# Designing a minibinder against a primosomal protein N domain

The target was a protein from a Candidatus Aminicenantes bacterium, annotated as containing a primosomal protein N C-terminal domain. Its binding site was a face of β-strands bordered by loops and helices, with exposed hydrophobic side chains among polar and charged ones.

Target sequence: MREQLGYPPFSHLACLRLRGNSKKQTAEAVRDLSRGIRDILLRWPKRRKEIQVLGPVEAPISRIKGKYRWQILVKSKSASLLQHLLNEIERLSKKLLRSSGVHLILDVDPYQMI

Starting 64-residue binder: PSLDERFRAALAAGDEEEMRRVARELFRAHGVPITPEKLEMFLRLAKHFSRFLPLTQILNFVAS

Folding the sequences together gives this model.
């Protein structure tokens, strides 16, 4: 972990990218995942304020027709808490996405990908 | 026009300087200290998300 002396703590960012071939199935999977993330954070009542979530937001139609893309951003000043959340999200996603045809890509520190 | 409208217009025009001016005005209006790290994170996110989310929601995410 890299930190700047004399400045506020460095925040760690991760992007959850979801994509699928069906508009309805992709949107439903994203809503289910978002609900699951909220449920995870509710189990962490003392630490959920250390996690910030932005989205879900649908990306504009890509150059590849029939691809639907969604993004959820998560941020924390604690790298270990963020990684713990990402681990829980991966476990949740294996169950939620198996039947949907929707794929999750986790992009930790997405400097190049936003 | 609102700051959101100005930002989206600047984004459509590719006017980086105007985007930065709007961001600084937004930070000041909400009492958020302007640091290079927060300003750059805000601009990256707003360029991507401002068409879908209010700038204040993006600011709150960045400022936290």
């Amino acid at each position: 972990m890299r930190e700047q002396l004399g400045y506020p703590p460095f925040s760690h960012l991760a992007c959850l990218r979801l994509r699928g071939n069906s508009k309805k199935q992709t949107a439903e999977a994203v809503r289910d995942l978002s609900r699951g993330i909220r449920d995870i954070l509710l189990r962490w009542p003392k630490r959920r304020k250390e996690i910030q979530v932005l989205g879900p937001v649908e990306a504009p139609i890509s150059r590849i027709k029939g691809k639907y893309r969604w993004q959820i951003l998560v941020k924390s000043k604690s790298a270990s808490l963020l990684q713990h959340l990402l681990n829980e999200i991966e476990r949740l996603s294996k169950k939620l996405l198996r039947s949907s045809g929707v794929h999750l890509i986790l992009d930790v520190d997405p400097y190049q990908m936003i | 026009p609102s700051l959101d409208e100005r930002f989206r217009a600047a984004l459509a025009a590719g006017d980086e300087e105007e985007m930065r001016r709007v961001a600084r005005e937004l930070f000041r209006a909400h009492g958020v200290p302007i640091t290079p790290e927060k300003l750059e994170m805000f601009l990256r996110l707003a360029k991507h998300f401002s068409r879908f989310l209010p700038l204040t929601q993006i600011l709150n995410f960045v400022a936290s």

Every structure and outcome here was computed, and none comes from an experiment.

The binder initially approached through helices 3 and 4 and nearby loops, covering target strand residues such as Leu54, Leu73 and Lys75 and the loop around Val57. Each candidate was built from, and compared with, the best design so far, called the incumbent.

## L45I/F61L/V62E

With L45I/F61L/V62E, the modelled interaction became much weaker. In binder helix 4, Phe61 had rested against target Leu13, Gln52, Val53, Leu54, Leu73 and Lys75, with a backbone hydrogen bond to Lys75. Binder Leu45 also met target Leu73, while Val62 only grazed Lys75. The candidate had no reliable pose. Leucine may have covered the patch less well than a flat ring, but the substitutions could not be separated.

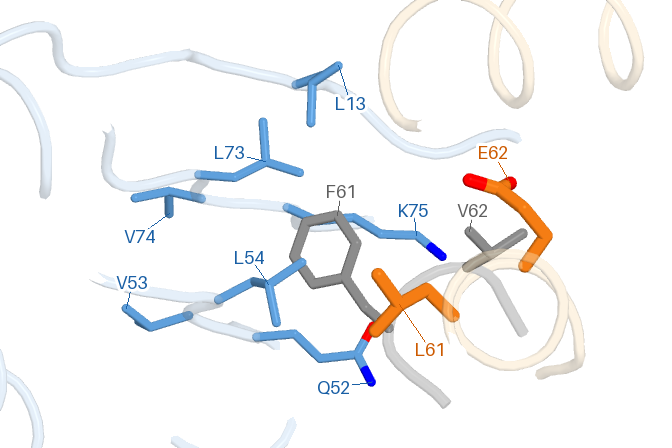
F61L and V62E near target Leu13, Leu54, Leu73 and Lys75, with old side chains gray, new ones orange and target residues blue. In every panel, a dashed line is a polar contact in that particular model; a bond that most other predictions lack is treated as absent in the text.

## E37D/F61N/V62T

E37D/F61N/V62T was far less likely to bind, by the model, and could not be placed with confidence. Binder Glu37 had made no lasting contact and Val62 very little, so suspicion fell on Asn61, a small polar amide replacing a ring that had covered target leucines.

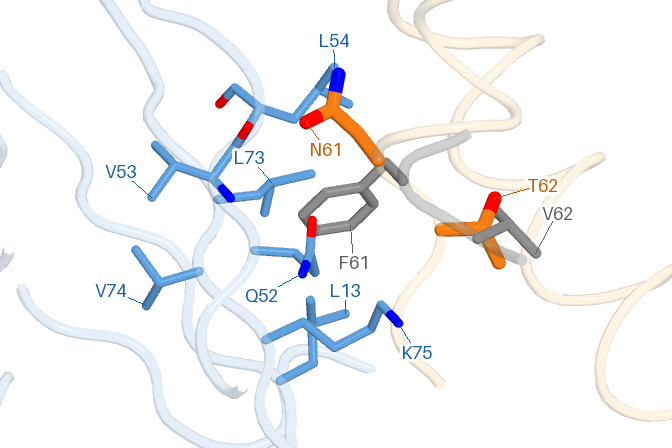
F61N and V62T, laid onto the incumbent's pose, near target Leu13, Leu54, Leu73 and Lys75.

## E37H/M41W/F61V

The predicted interaction weakened with E37H/M41W/F61V. Binder position 37 had been free of steady contacts, but Met41 in helix 3 had lain against target Lys75. Tryptophan added bulk there, while valine shortened the reach of position 61. With no dependable pose, neither effect could be confirmed.

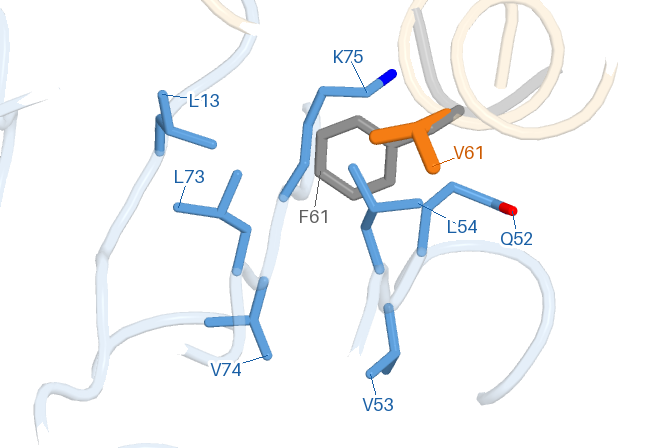
F61V, superimposed on the incumbent's pose, beside target Leu13, Leu54 and Leu73.

## L53R/S64E

L53R/S64E made binding less likely in the model. Binder loop residue Leu53 had touched target Leu54 and Val57, and the terminal Ser64 had met Gln52 and hydrogen-bonded to Lys75 through the backbone. The new placement was uncertain. Putting a charge against hydrophobic residues was a plausible cost, and any attraction between Glu64 and target Lys75 did not rescue the candidate.

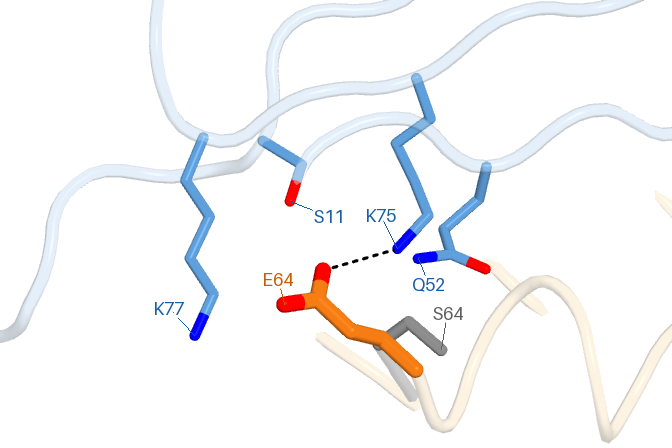
S64E among target Ser11, Gln52, Lys75 and Lys77.

## R44V/Q57I/F61W

For R44V/Q57I/F61W, the computed interaction was weaker and the pose unresolved. Binder Arg44 had hydrogen-bonded to the backbone of target Tyr111, which a valine side chain cannot do, and Gln57 had leaned on target Leu54. Tryptophan kept position 61 aromatic, but its larger ring may have fitted the strand surface poorly.

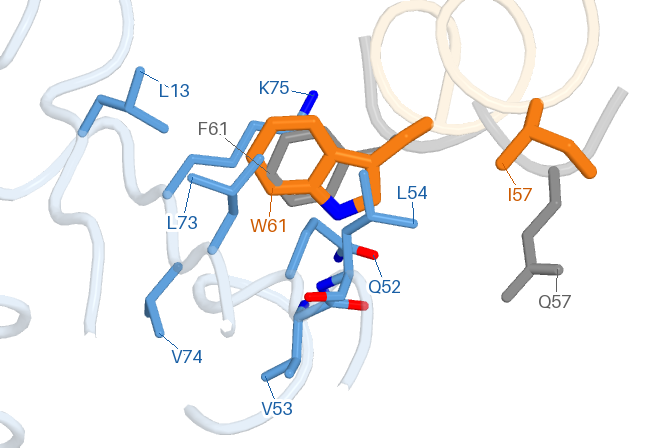
F61W and Q57I near target Leu13, Gln52, Leu54 and Leu73.

## M41F/F52R

M41F/F52R strengthened the modelled interaction and became the incumbent. Where binder Met41 had met target Lys75, Phe41 packed against Tyr7, Pro8 and Leu13, good partners for an aromatic ring. In the binder loop, Phe52 had covered target Val57 and Pro60; Arg52 kept Val57 and formed a salt bridge with Glu58. Arginine suited this spot because its long stem can lie on a hydrophobic residue while its tip reaches an acid.

Either substitution, or both, could have supplied the gain, which came even though binder Gln57 lost its packing on target Leu54.

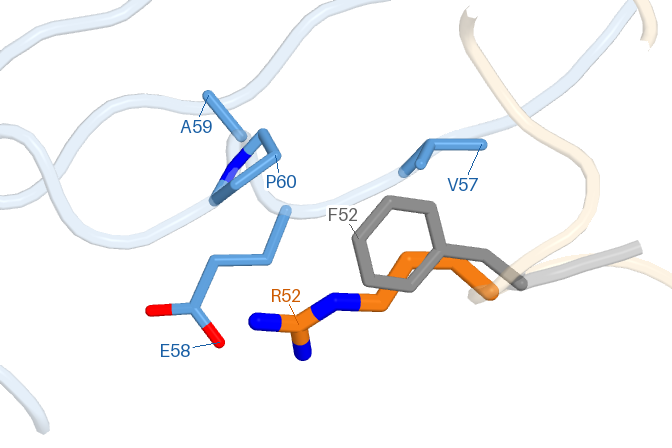
F52R beside target Val57, Glu58, Ala59 and Pro60.

## F41N/F49M/F61R

Predicted binding fell sharply with F41N/F49M/F61R, and no convincing pose remained. The binder lost the rings of Phe41, which had met target Tyr7, Pro8 and Leu13, of Phe49, which had covered Leu54, Val57 and Leu73, and of Phe61. Much of the hydrophobic footprint changed at once, and Arg61 may also have been unwelcome near the positive target Lys75.

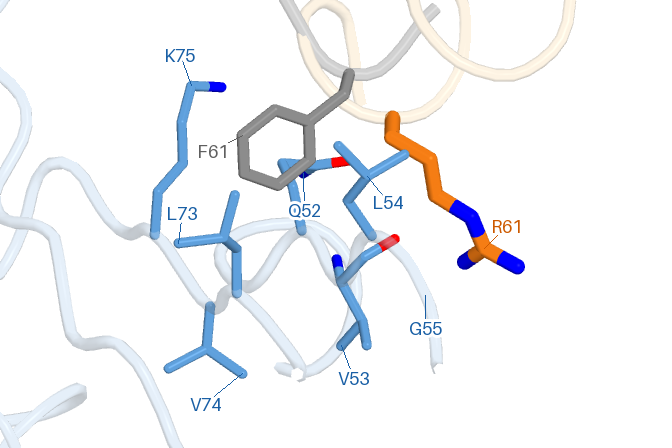
F61R, placed in the incumbent's pose, near target Leu54, Leu73 and Lys75.

## R44L/F61W

R44L/F61W left the binder much less likely to bind, according to the model. Binder Arg44 had by now been hydrogen-bonding to target Tyr7, and leucine offered no equivalent. The pose was again unreliable. As before, Trp61 came together with the loss of Arg44, so its own cost remained unknown.

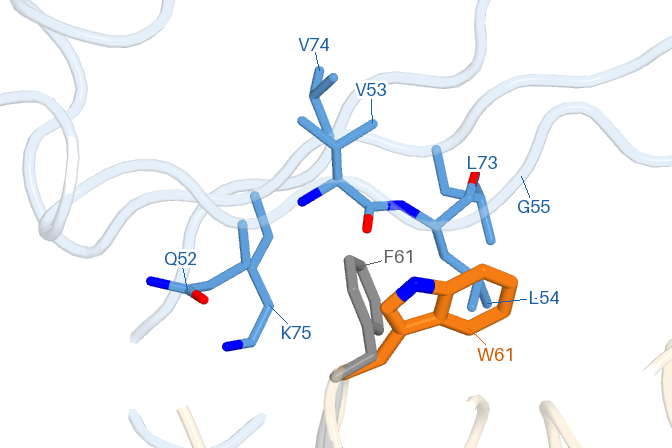
F61W, overlaid on the incumbent's pose, beside target Gln52, Leu54, Leu73 and Lys75.

## E37Q/H48R/Q57E

The model gave E37Q/H48R/Q57E a stronger interaction, and all three substitutions were carried forward. In binder helix 3, neutral Gln37 settled against target Pro8, where glutamate had found no steady partner. Arg48 preserved the hydrogen bond that histidine had made to target Gln71 and also reached Pro60, although it brought a positive charge close to target Arg17. Binder Glu57, like the glutamine before it, only brushed Leu54.

Elsewhere, binder Arg52 added packing on target Glu58 and Phe49 drew away from Leu54. The added contacts presumably outweighed that loss and any repulsion, but no single substitution could be credited.

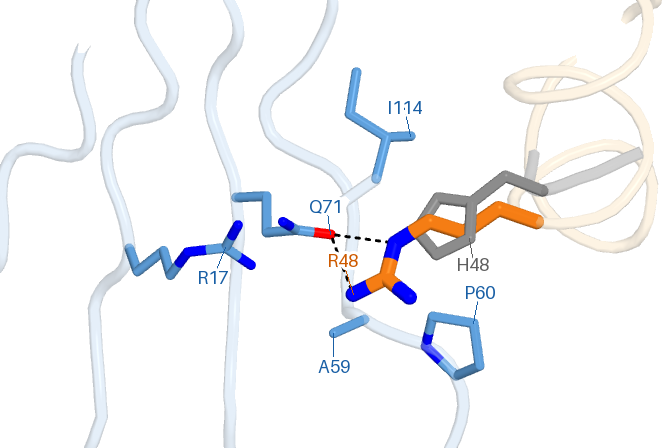
H48R among target Arg17, Pro60, Gln71 and Ile114.

## R44L/R48E/F61E

A much weaker predicted interaction followed R44L/R48E/F61E. Binder Arg44 had only skimmed target Tyr111 and Ile114, whereas Arg48 had engaged Pro60 and Gln71. Glu48 might have complemented target Arg17, but Glu61 simultaneously put a carboxylate where the ring had covered hydrophobic residues. No trustworthy pose emerged, leaving the charge reversal at 48 unjudged.

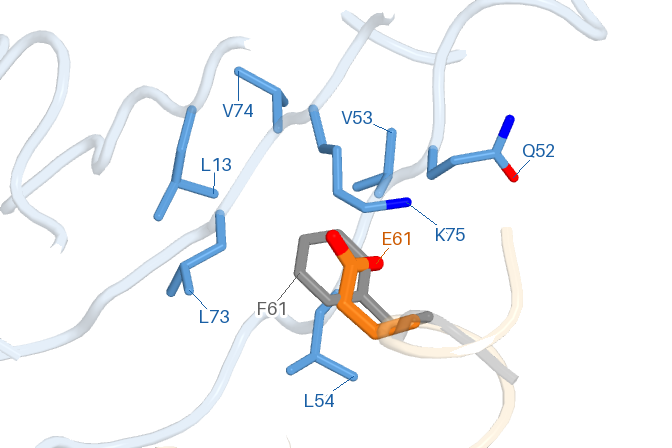
F61E, laid onto the incumbent's pose, facing target Leu13, Leu54, Leu73 and Lys75.

## Q37N/F61L

Q37N/F61L greatly lowered the modelled likelihood of binding, and the complex lost its defined arrangement. Both changes were chemically mild: the binder's amide at 37, which had touched target Pro8, became shorter, and position 61 stayed hydrophobic. This suggested that hydrophobicity alone was insufficient at 61, though Asn37 could have contributed.

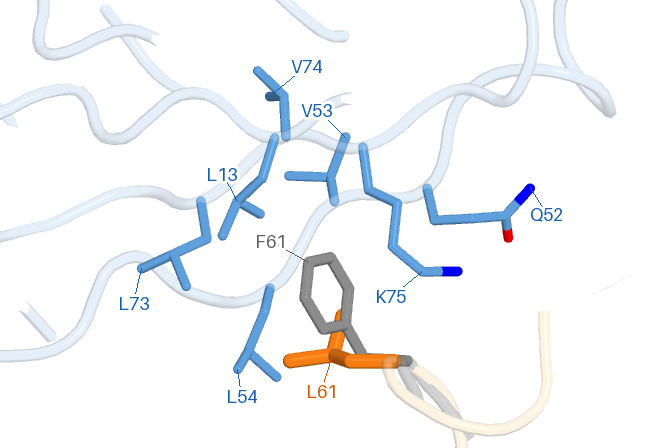
F61L, superimposed on the incumbent's pose, near target Leu13, Val53, Leu54 and Leu73.

## R52Q/F61A

With R52Q/F61A, the computed interaction was far weaker. Glutamine could not reproduce the salt bridge from binder Arg52 to target Glu58, and alanine reduced the Phe61 side chain to a methyl group. Changing both separate footholds probably explained why the binder found no secure placement.

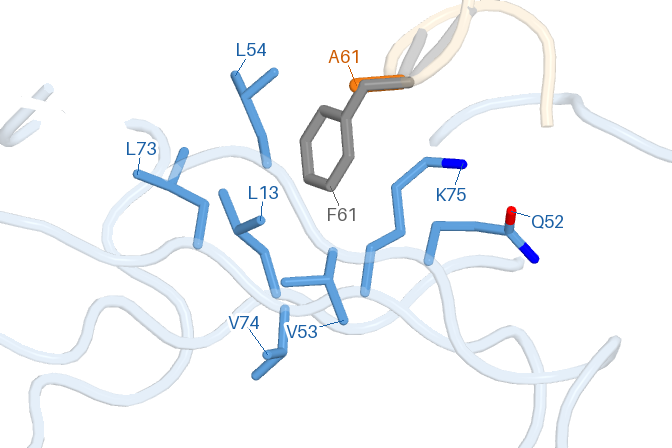
F61A, placed in the incumbent's pose, opposite target Leu13, Leu54 and Leu73.

## Q37R/L53N

Q37R/L53N was less likely to bind, by the model. Binder Arg37 lost the contact glutamine had made with target Pro8. Asn53 still met target Leu54, but touched Gly55 in place of Val57.

The rest of the interface shifted too. Binder Leu45 and Phe49 gained target Leu54, and Phe49 also reached Gly55, while Phe41 lost Leu13 and Lys75 and Arg52 lost its packing on Glu58. Contacts near the middle apparently did not compensate for those lost on either side.

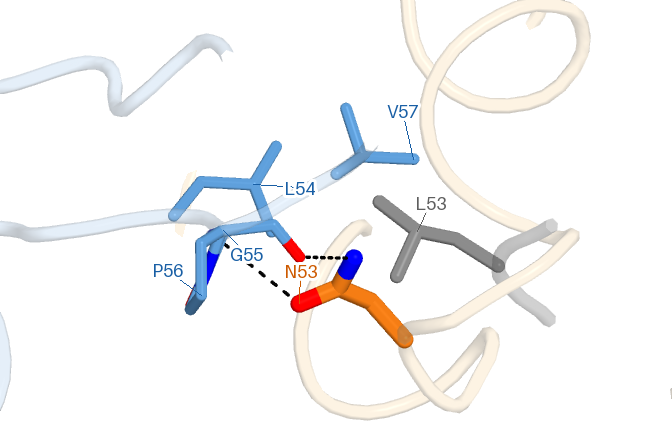
L53N beside target Leu54, Gly55, Pro56 and Val57.

## H30N/F49Y

The modelled interaction grew stronger with H30N/F49Y, which became the new incumbent. Binder Phe49 had packed on target Val57, Gln71 and Leu73. Tyr49 retained Val57 and hydrogen-bonded to Gln71, though it no longer packed on Leu73. A ring with a hydroxyl suited this boundary between hydrophobic and polar surface.

Position 30, in binder helix 2, had no steady target contact before or after. Tyrosine was therefore the likelier contributor, although an indirect effect of Asn30 could not be excluded.

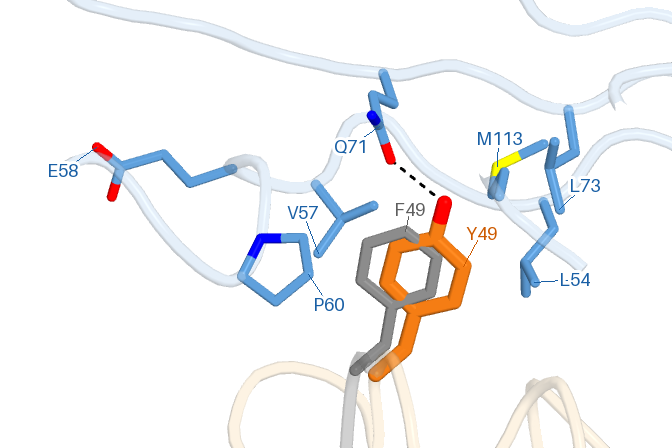
F49Y near target Val57, Pro60, Gln71 and Leu73.

## Q37L/L53A/F61W

Q37L/L53A/F61W weakened predicted binding substantially and gave no settled pose. Binder Gln37 had been only lightly touching target Leu5, Gly6 and Tyr7. Alanine removed most of the side chain with which Leu53 met target Leu54 and Val57, and tryptophan enlarged a ring whose contacts now included Val74. Even with Arg44 retained, a Trp61 candidate fared poorly, though the other substitutions again clouded the cause.

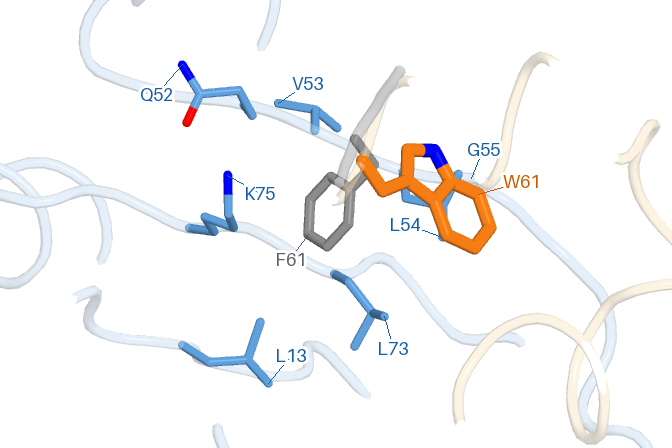
F61W, overlaid on the incumbent's pose, near target Leu13, Leu54, Leu73 and Lys75.

## Q37F/V62I

By the model, Q37F/V62I was far less likely to bind, and its placement was uncertain. Both binder positions had been peripheral, with Gln37 skirting target Leu5, Gly6 and Tyr7, and Val62 grazing Lys75. Added bulk may have crowded these edges, but such light contacts did not explain so large a loss.

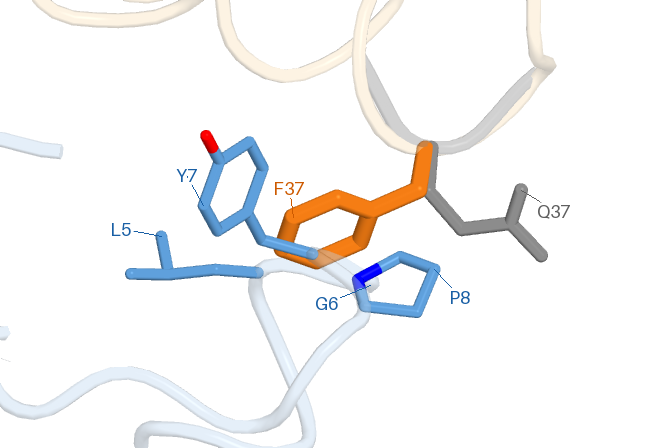
Q37F, laid onto the incumbent's pose, beside target Leu5, Gly6, Tyr7 and Pro8.

## The resulting design

The best design overall was the H30N/F49Y candidate, which carried H30N/E37Q/M41F/H48R/F49Y/F52R/Q57E relative to the start. Its modelled interaction was far stronger than that of the starting binder, and its interface was predicted with confidence.

Final sequence: PSLDERFRAALAAGDEEEMRRVARELFRANGVPITPQKLEFFLRLAKRYSRRLPLTEILNFVAS

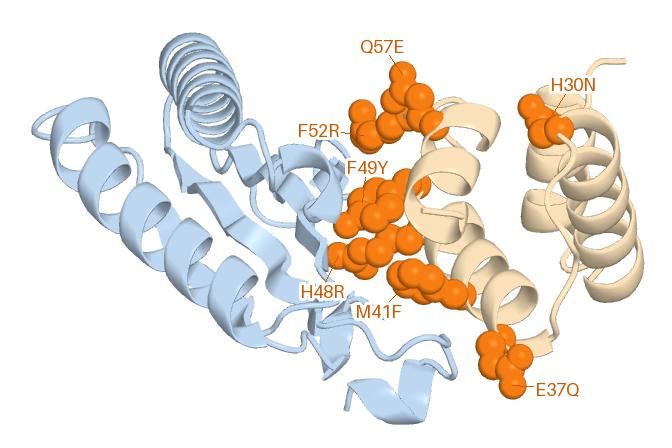
The whole final complex, with the target pale blue, the binder pale orange and side chains that differ from the start shown as orange spheres.

## What the predictions favored

The predictions favored phenylalanine at binder position 61, spread across the target strands around Leu13, Leu54 and Leu73, with backbone hydrogen bonds from positions 61 and 64 to target Lys75. Every candidate that replaced Phe61 fared worse, whether with an aliphatic, polar, charged or larger aromatic residue, although none changed it alone.

Along helix 3, the favored binder had an aromatic Phe41 against target Tyr7 and Lys75, with Arg44 and Leu45 on Ile114. Target Gln71 was best served by hydrogen-bonding partners, the long Arg48 and the aromatic Tyr49. In the following loop, the model preferred a positive Arg52 for target Glu58 and a hydrophobic Leu53 for Leu54 and Val57.

Besides replacing Phe61, the changes to avoid were shrinking Leu53 or making it polar and, more tentatively, exchanging Gln37 or Val62 at the rim. All these preferences were inferred from combined substitutions. Together they pointed to a binder that keeps the hydrophobic strand surface covered and matches the polar residues along its edge.